User: The target is a bacterial protein containing a nucleotidyl transferase domain, and the sequence shown may be just one domain of it. Where does this minibinder sit on it?

Target sequence: MTTNSNNKLKAIILAAGVGSRIRPLTDNCPKSLLKIGDHTILEMMISNVMKCGINEVVFILGYLEDNIKEFMNENFPDLNVHFVTNEFYTETNTGYSLMLAEEFVKESSFIKFDADVVFDVEILKNLIASEYENCLCVDKNINLDAEEIKIIVNKNNHVIKASKDVNPKDAIGESIGIEKISNDTAKVLFLELNEMMKDKKNHQEYYEAGYERLIDKNVVFNTLDITGLKWIEIDTLDDFATAESIF

Starting binder: MEKLSEADAAMISELARNYRSMSPSDKKKFKILLRNLIEQDMFLTDEAREQAEDVLADLSRILSQ

Structure prediction before any mutation:
């Protein structure tokens, strides 16, 4: 029994999306299984997760889920992995996908990953080591536009907005899609996500809308400044080319 | 598993005949594309796969400059 046995940190990986911007490469291979150099995006992510001592992983899958299940079973057979299917991945978004992880993590601290982010392991080490209970990784050295999740904080470094609708000039930076959530917050987050998804108009919301609902209820979210550490979100062939030069 | 559509295969074959005129940025992108298509075994014919392998090797040499 370890000293922290009741609050083991788990990983959630949101990997339900189609990856249509990289056709034809995603016609029969999920984006996470495309290679940067000699390694898949997923292999690089799982390597980082395991290096940081996280040994339980929950996947939220959709598009080409069997390919991901087969890859994990073949390459990481001893990792404690749970697969959850978002059967409505063409009709819903990442808020709905995160909700589906509830059974496995609702009373656990966890790190949530967007599956299409390649990152320096130091980002994850620093996030885990952070004393903040609920913490978003933020890059302040990015030219912001309409596509990024932009972050506004108050004077105490508490997150007050996390959305694509934030005016770029008001933002401190961009969320990279990697967050730590405490076990106490996980309990209330899944209650909120379930309530949110009772209204079908919310099925297209990102998971950050769930965080904002908790912020509106005085749950504190902080930021970890990861500026200067390597990371990239893979959406296009240009992103792949950049990732090969960085990693 | 699934192979390239005839339309995609024709487009890639045309790019493979003309890759030398691509910008350095487009050469890098085409290299990434070809490598992944070869790895996924997506070419309709052995001839197309062999062409892609030859182009990939040449792109790798050119871009290592």

Model: One part of the target's site includes Pro24, Leu25, Asp27, Asn28 and Lys35. The other is a helical stretch that includes Leu237, Asp238, Ala241 and Glu244. The binder's second helix spans both, while its N-terminal loop lies by the target's Pro24 and Asn28. All structures and outcomes here are computed, with each design judged at its predicted interface, and none is measured.

User: Each round modifies the reference, meaning the best design so far. What does E2P+L4A do? The binder's Glu2 makes a backbone hydrogen bond to the target's Asn28, and Leu4 rests on the target's Pro24.

Model: It ranks about level with the starting design, which remains the reference. Pro2 keeps the hydrogen bond and adds packing against Asn28, while Ala4 has no steady contact. The binder's Ile32 also loses touch with the target's Leu237. Gains and losses may offset each other.

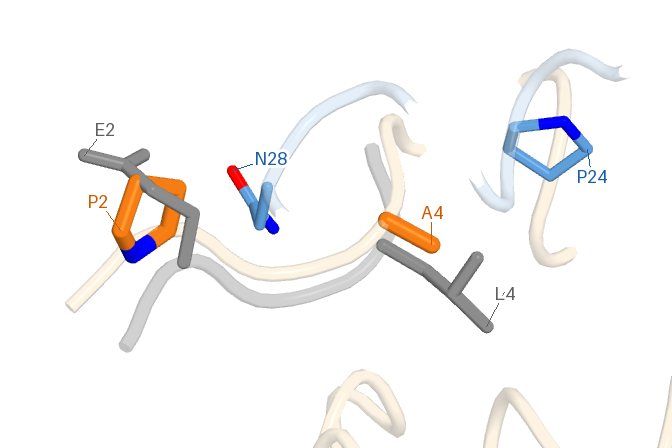
E2P+L4A beside the target's Pro24 and Asn28, with old side chains gray, new ones orange and target residues blue. Only one of the repeated predictions is pictured each time, with dashes for its possible hydrogen bonds; a bond that most other predictions lack is treated as absent in the text.

User: What about K29M+R35L? The binder's Lys29 lies against the target's Leu237 and Asp238, forming a salt bridge with the latter, and Arg35 pairs with the target's Glu244.

Model: Predicted affinity is essentially unchanged, so neither is kept. Both salt bridges go, but Met29 retains the packing and Leu35 touches the target's Gly37. The binder's Lys31 takes over the pairing with Glu244, which may cushion the loss.

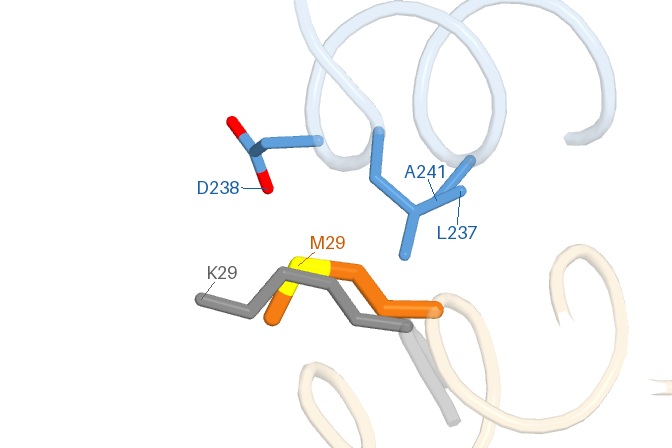
K29M with the target's Leu237, Asp238 and Ala241.

User: K29E reverses the charge on that same lysine, next to the target's Asp238. What happens?

Model: It scores on a par with the reference, which stays. Glu29 still packs against Leu237 and Asp238, despite placing like charges close together. This suggests the lysine's salt bridge contributes little.

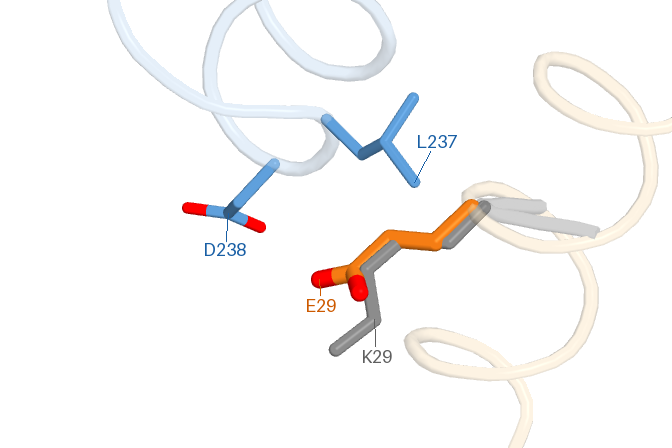
K29E with the target's Leu237 and Asp238.

User: Next is M1Q+S25R. The binder's Met1 leans on the target's Asn28, and Ser25 only grazes the target's Asp238.

Model: The pair is expected to enhance affinity and becomes the reference. Gln1 still leans on Asn28. Arg25 forms a salt bridge with Asp238, hydrogen bonds to its backbone and to the target's Thr242, and lies against Ala241. Arginine's reach and charged tip plausibly suit this acidic spot, though this round cannot separate the two substitutions.

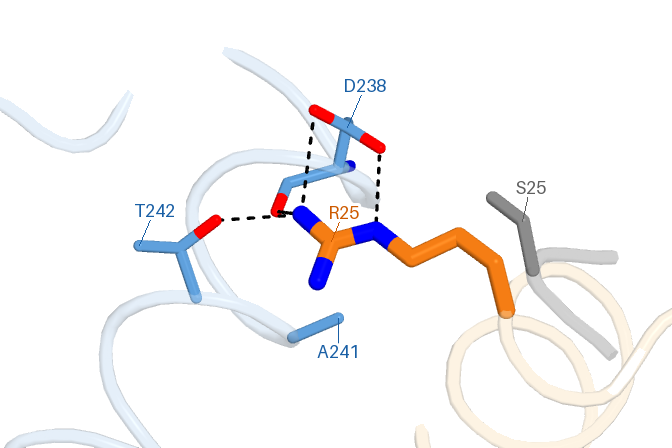
S25R with the target's Asp238, Ala241 and Thr242.

User: How does E39W fare? The binder's Glu39 forms a salt bridge with the target's Lys35.

Model: It ranks far lower and is dropped. The prediction finds no reliable placement for the binder, so there are no new contacts to read. Losing the charge pair could be responsible, as could the bulky ring.

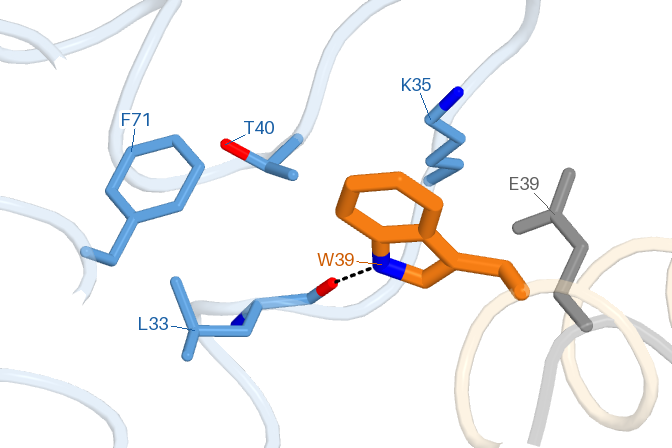
E39W with the target's Leu33, Lys35, Thr40 and Phe71.

User: And R25H, replacing the arginine that engages the target's Asp238, Ala241 and Thr242?

Model: It scores about the same, and Arg25 stays. His25 keeps only a hydrogen bond to Asp238. A polar link to that aspartate may be enough here, without arginine's whole network.

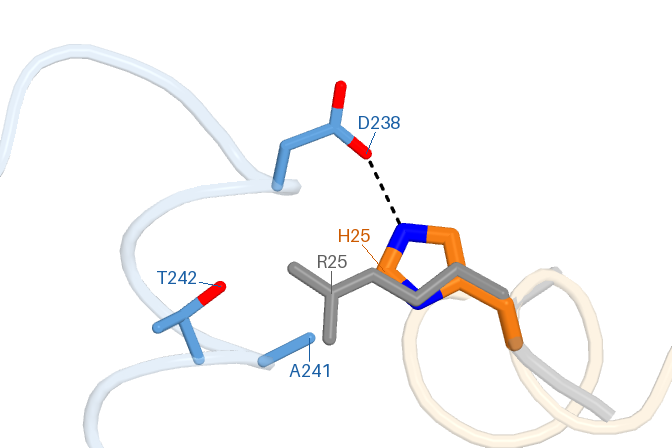
R25H with the target's Asp238, Ala241 and Thr242.

User: In Q1S+N36D, the binder gives up Gln1, against the target's Asn28, and Asn36, against the target's Leu25. What follows?

Model: The pair is expected to reduce affinity sharply and is discarded. No trustworthy binding arrangement emerges. A carboxylate beside a leucine could be costly to shield from water, but the serine may share the blame.

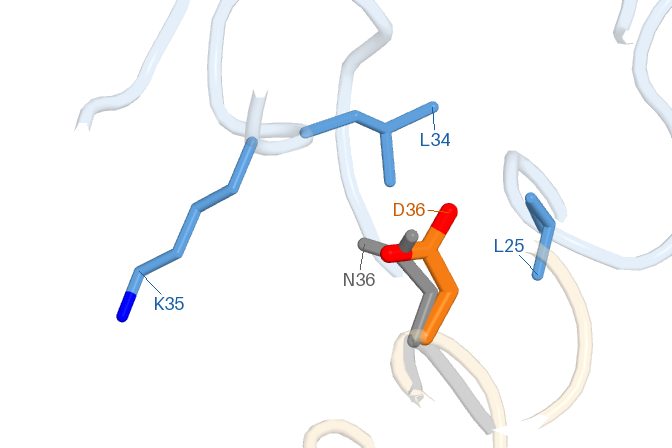
N36D laid onto the earlier design's pose, with the target's Leu25, Leu34 and Lys35.

User: What does E39P do to the glutamate paired with the target's Lys35?

Model: This variant scores far below the reference and is set aside, with its position on the target uncertain. Proline removes the charge and also tends to disrupt helices. Since tryptophan fares badly too, the salt bridge may matter, although both replacements could cause structural trouble of their own.

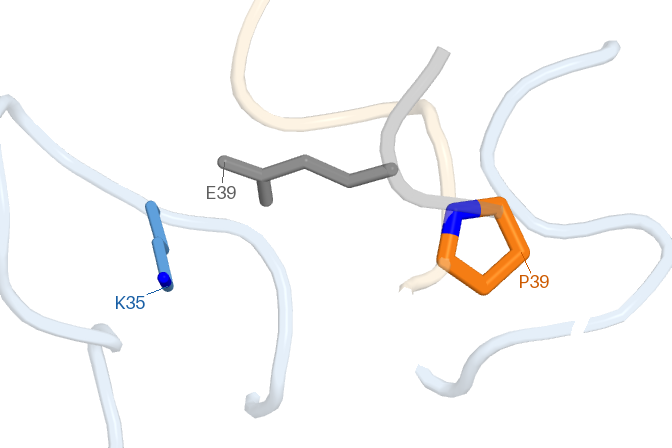
E39P laid onto the earlier design's pose, with the target's Lys35.

User: Consider I32V+Q40M. The binder's Ile32 nestles against the target's Leu237, Phe240 and Ala241, and Gln40 hydrogen bonds to the backbone of the target's Leu25.

Model: It ranks much lower, so the reference holds. The model cannot settle on a dependable complex. Valine would fill less of the hydrophobic patch, and methionine lacks glutamine's hydrogen-bonding amide, so either could account for the drop.

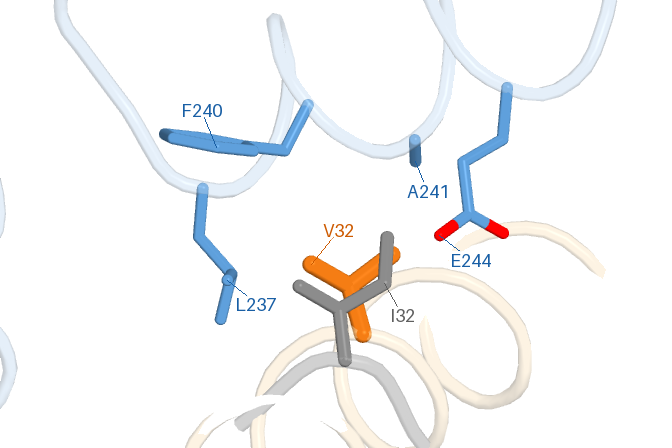
I32V with the target's Leu237, Phe240, Ala241 and Glu244.

User: What about L4I+K29F? The binder's Leu4 touches the target's Pro24, and in the current reference Lys29 simply packs against the target's Leu237 and Asp238.

Model: These substitutions are expected to reduce affinity greatly, and neither is retained. The docking is too uncertain to give contacts. A rigid ring may fit poorly at position 29, but the altered branching at position 4 cannot be ruled out.

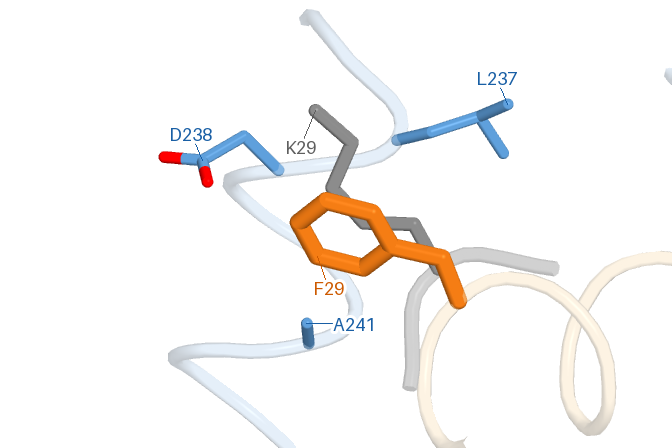
K29F with the target's Leu237, Asp238 and Ala241.

User: And K29I alone, at that same spot by the target's Leu237 and Asp238?

Model: It scores above the reference and takes its place. Ile29 touches the same residues, while the binder's Ile32 loses its contact with Leu237. The contacts alone don't explain the gain, but a compact, branched hydrophobic side chain may fit against Leu237 better than a long, flexible one.

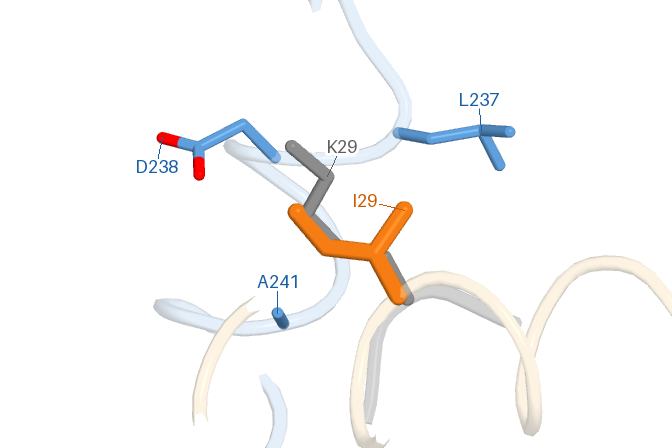
K29I with the target's Leu237, Asp238 and Ala241.

User: I29R then swaps out that isoleucine, which sits on the target's Leu237 and Asp238. How does it compare?

Model: It ranks far lower, and Ile29 stays. Arg29 keeps the packing and adds a salt bridge to Asp238. However, the binder's Arg25 loses its hydrogen bonds to the Asp238 backbone and Thr242, and the binder's Lys28 stops packing on the target's Ala241. The two arginines may compete for one aspartate, so a new salt bridge can come at its neighbors' expense.

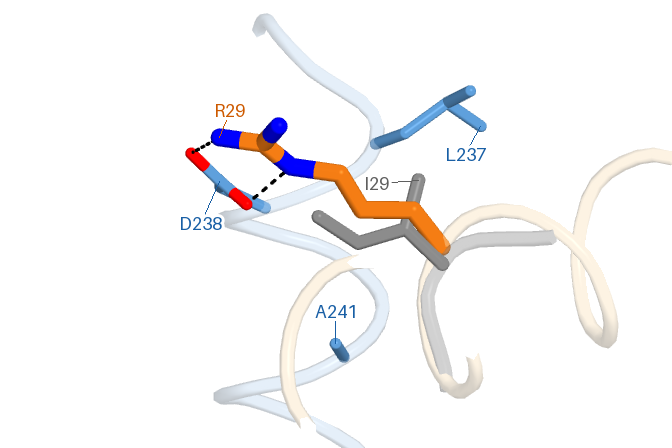
I29R with the target's Leu237, Asp238 and Ala241.

User: Next comes E2M+Q40R. The binder's Glu2 has its backbone hydrogen bond to the target's Asn28, and Gln40 bonds to the backbone of the target's Leu25.

Model: The result scores well below the reference and is not kept. Met2 preserves its hydrogen bond and packs against the target's Asp27 and Asn28. Arg40 touches the target's Cys29 but loses the bond to Leu25. That loss is a plausible cause, consistent with the round containing Q40M, though neither round changes Gln40 alone.

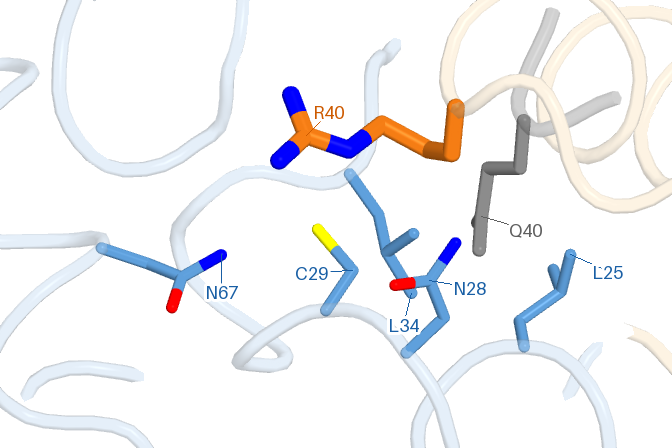
Q40R with the target's Leu25, Asn28, Cys29, Leu34 and Asn67.

User: What happens with R25E, at the arginine holding the target's Asp238, Ala241 and Thr242?

Model: It is expected to reduce affinity, so Arg25 remains. Glu25 makes no lasting contact, and the binder's Lys28 loses its packing on Ala241 and its hydrogen bond to the target's Ser245. Repulsion from Asp238 is a likely reason, since arginine and histidine can both donate hydrogen bonds to it and glutamate ordinarily cannot.

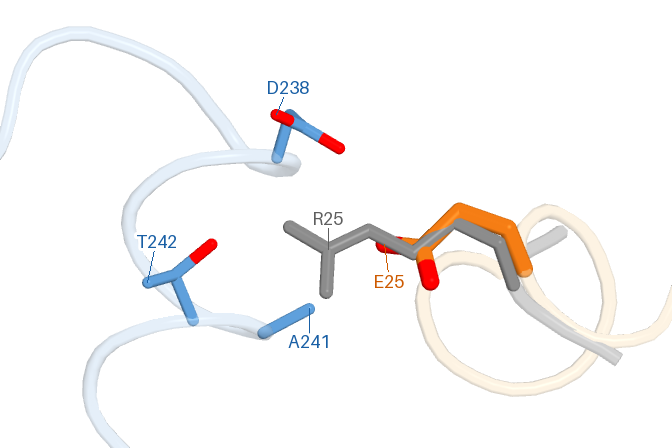
R25E with the target's Asp238, Ala241 and Thr242.

User: How about E2I+N36H? The binder's Glu2 bonds through the backbone to the target's Asn28, and Asn36 rests on the target's Leu25.

Model: This design ranks higher and is the new reference. Ile2 keeps the hydrogen bond and packs against the target's Asp27, removing a negative charge from beside that aspartate. His36 contacts the target's Leu25, Leu34 and Lys35 and hydrogen bonds to the Lys35 backbone. Its ring seems to combine broader packing with a polar link, but either substitution could supply the gain.

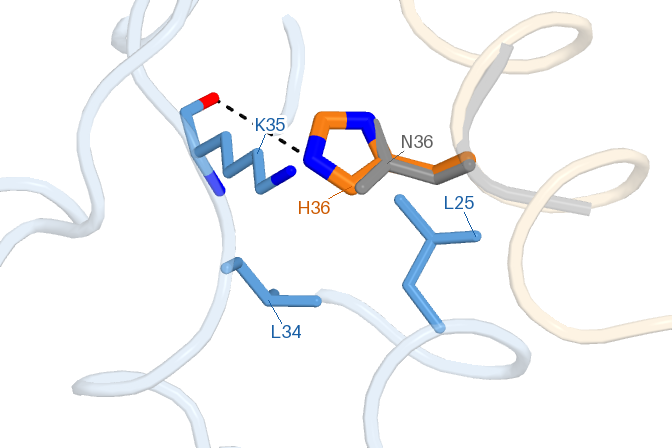
N36H with the target's Leu25, Leu34 and Lys35.

User: And S64A? The binder's Ser64, in its third helix, has no steady contact with the target.

Model: It ranks about equal and is not adopted. Ala64 makes no steady contact either, which probably explains the lack of effect.

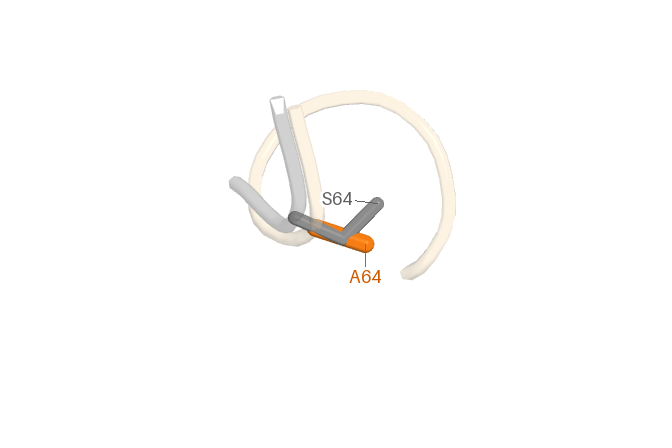
S64A, with no target residue near enough to be drawn.

User: What does K28L+L33F do? The binder's Lys28 packs on the target's Ala241 and hydrogen bonds to its backbone and to Ser245. The binder's Leu33 touches the target's Leu25 and Leu237.

Model: Expected affinity hardly moves, and the reference stands. Leu28 keeps the packing but gives up the hydrogen bonds, while Phe33 retains its contacts and also reaches the target's Pro24. Extra hydrophobic contact may balance the lost polar links.

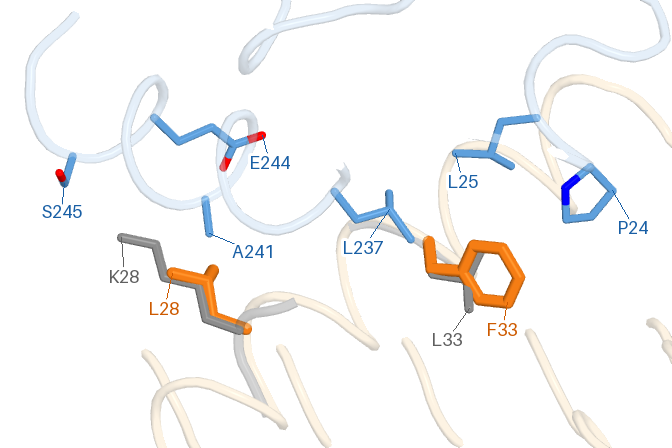
K28L+L33F with the target's Pro24, Leu25, Leu237, Ala241, Glu244 and Ser245.

User: Now H36W+M42Y. The binder's His36 packs against the target's Leu25, Leu34 and Lys35 and bonds to the Lys35 backbone. Met42, in a binder loop, rests on the target's Pro24.

Model: The pair scores far below the reference and is rejected. Trp36 adds contact with the target's Leu33 but loses the backbone bond. Tyr42 packs on the target's Pro24 and Asn28 and hydrogen bonds to both and to Leu25. Meanwhile, the binder's Leu4 loses Pro24, and Gln40 loses its bond to Leu25. The larger rings may displace useful interactions as they add their own.

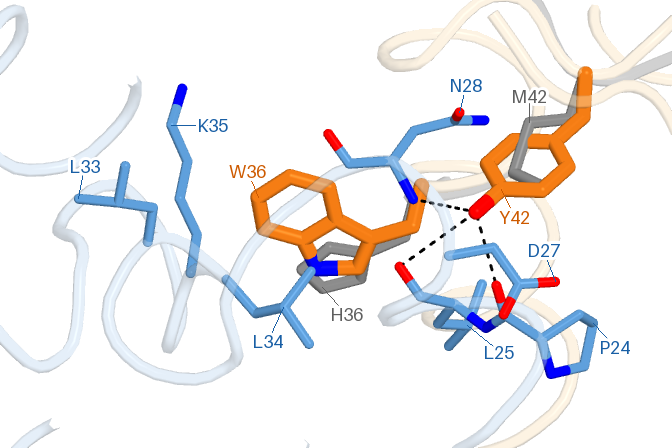
H36W+M42Y with the target's Pro24, Leu25, Asp27, Asn28, Leu33, Leu34 and Lys35.

User: Which design is best overall?

Model: The one carrying M1Q+E2I+S25R+K29I+N36H. It ranks far higher than the start, and its interface is predicted with confidence.

Final binder: QIKLSEADAAMISELARNYRSMSPRDKKIFKILLRHLIEQDMFLTDEAREQAEDVLADLSRILSQ

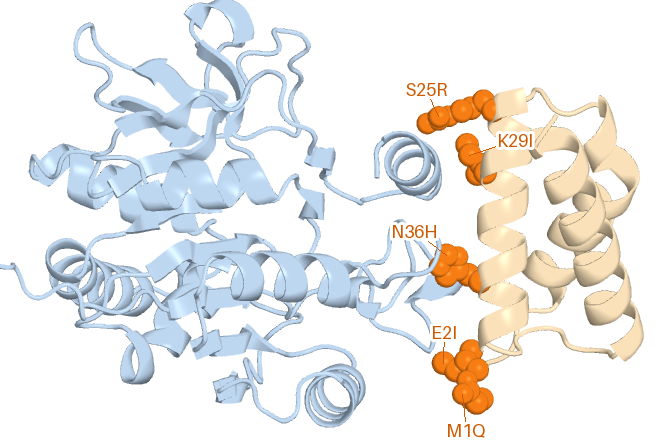
The final complex, with the target pale blue, the binder pale orange and side chains that differ from the start as orange spheres.

User: So what does this target want from a binder?

Model: The predictions favor a helix with a hydrophobic face bordered by polar contacts. Binder Ile29, Ile32, Leu33 and Leu37 together cover the target's Leu25, Leu237, Phe240 and Ala241, with isoleucine the best residue tried at position 29. Position 25 favors a hydrogen-bond donor, arginine or histidine, for the target's Asp238.

Evidence from paired substitutions more tentatively favors hydrophobic Ile2 by the target's Asp27, and His36 and Gln40 reaching the target's backbone at Lys35 and Leu25. Glu39 is worth keeping, although its salt bridge is absent from the final model.

The predictions argue against glutamate at binder position 25, arginine at 29, and tryptophan or proline at 39. They also suggest caution with large rings at 29, 36 and 42, where added bulk may cost more than it gains.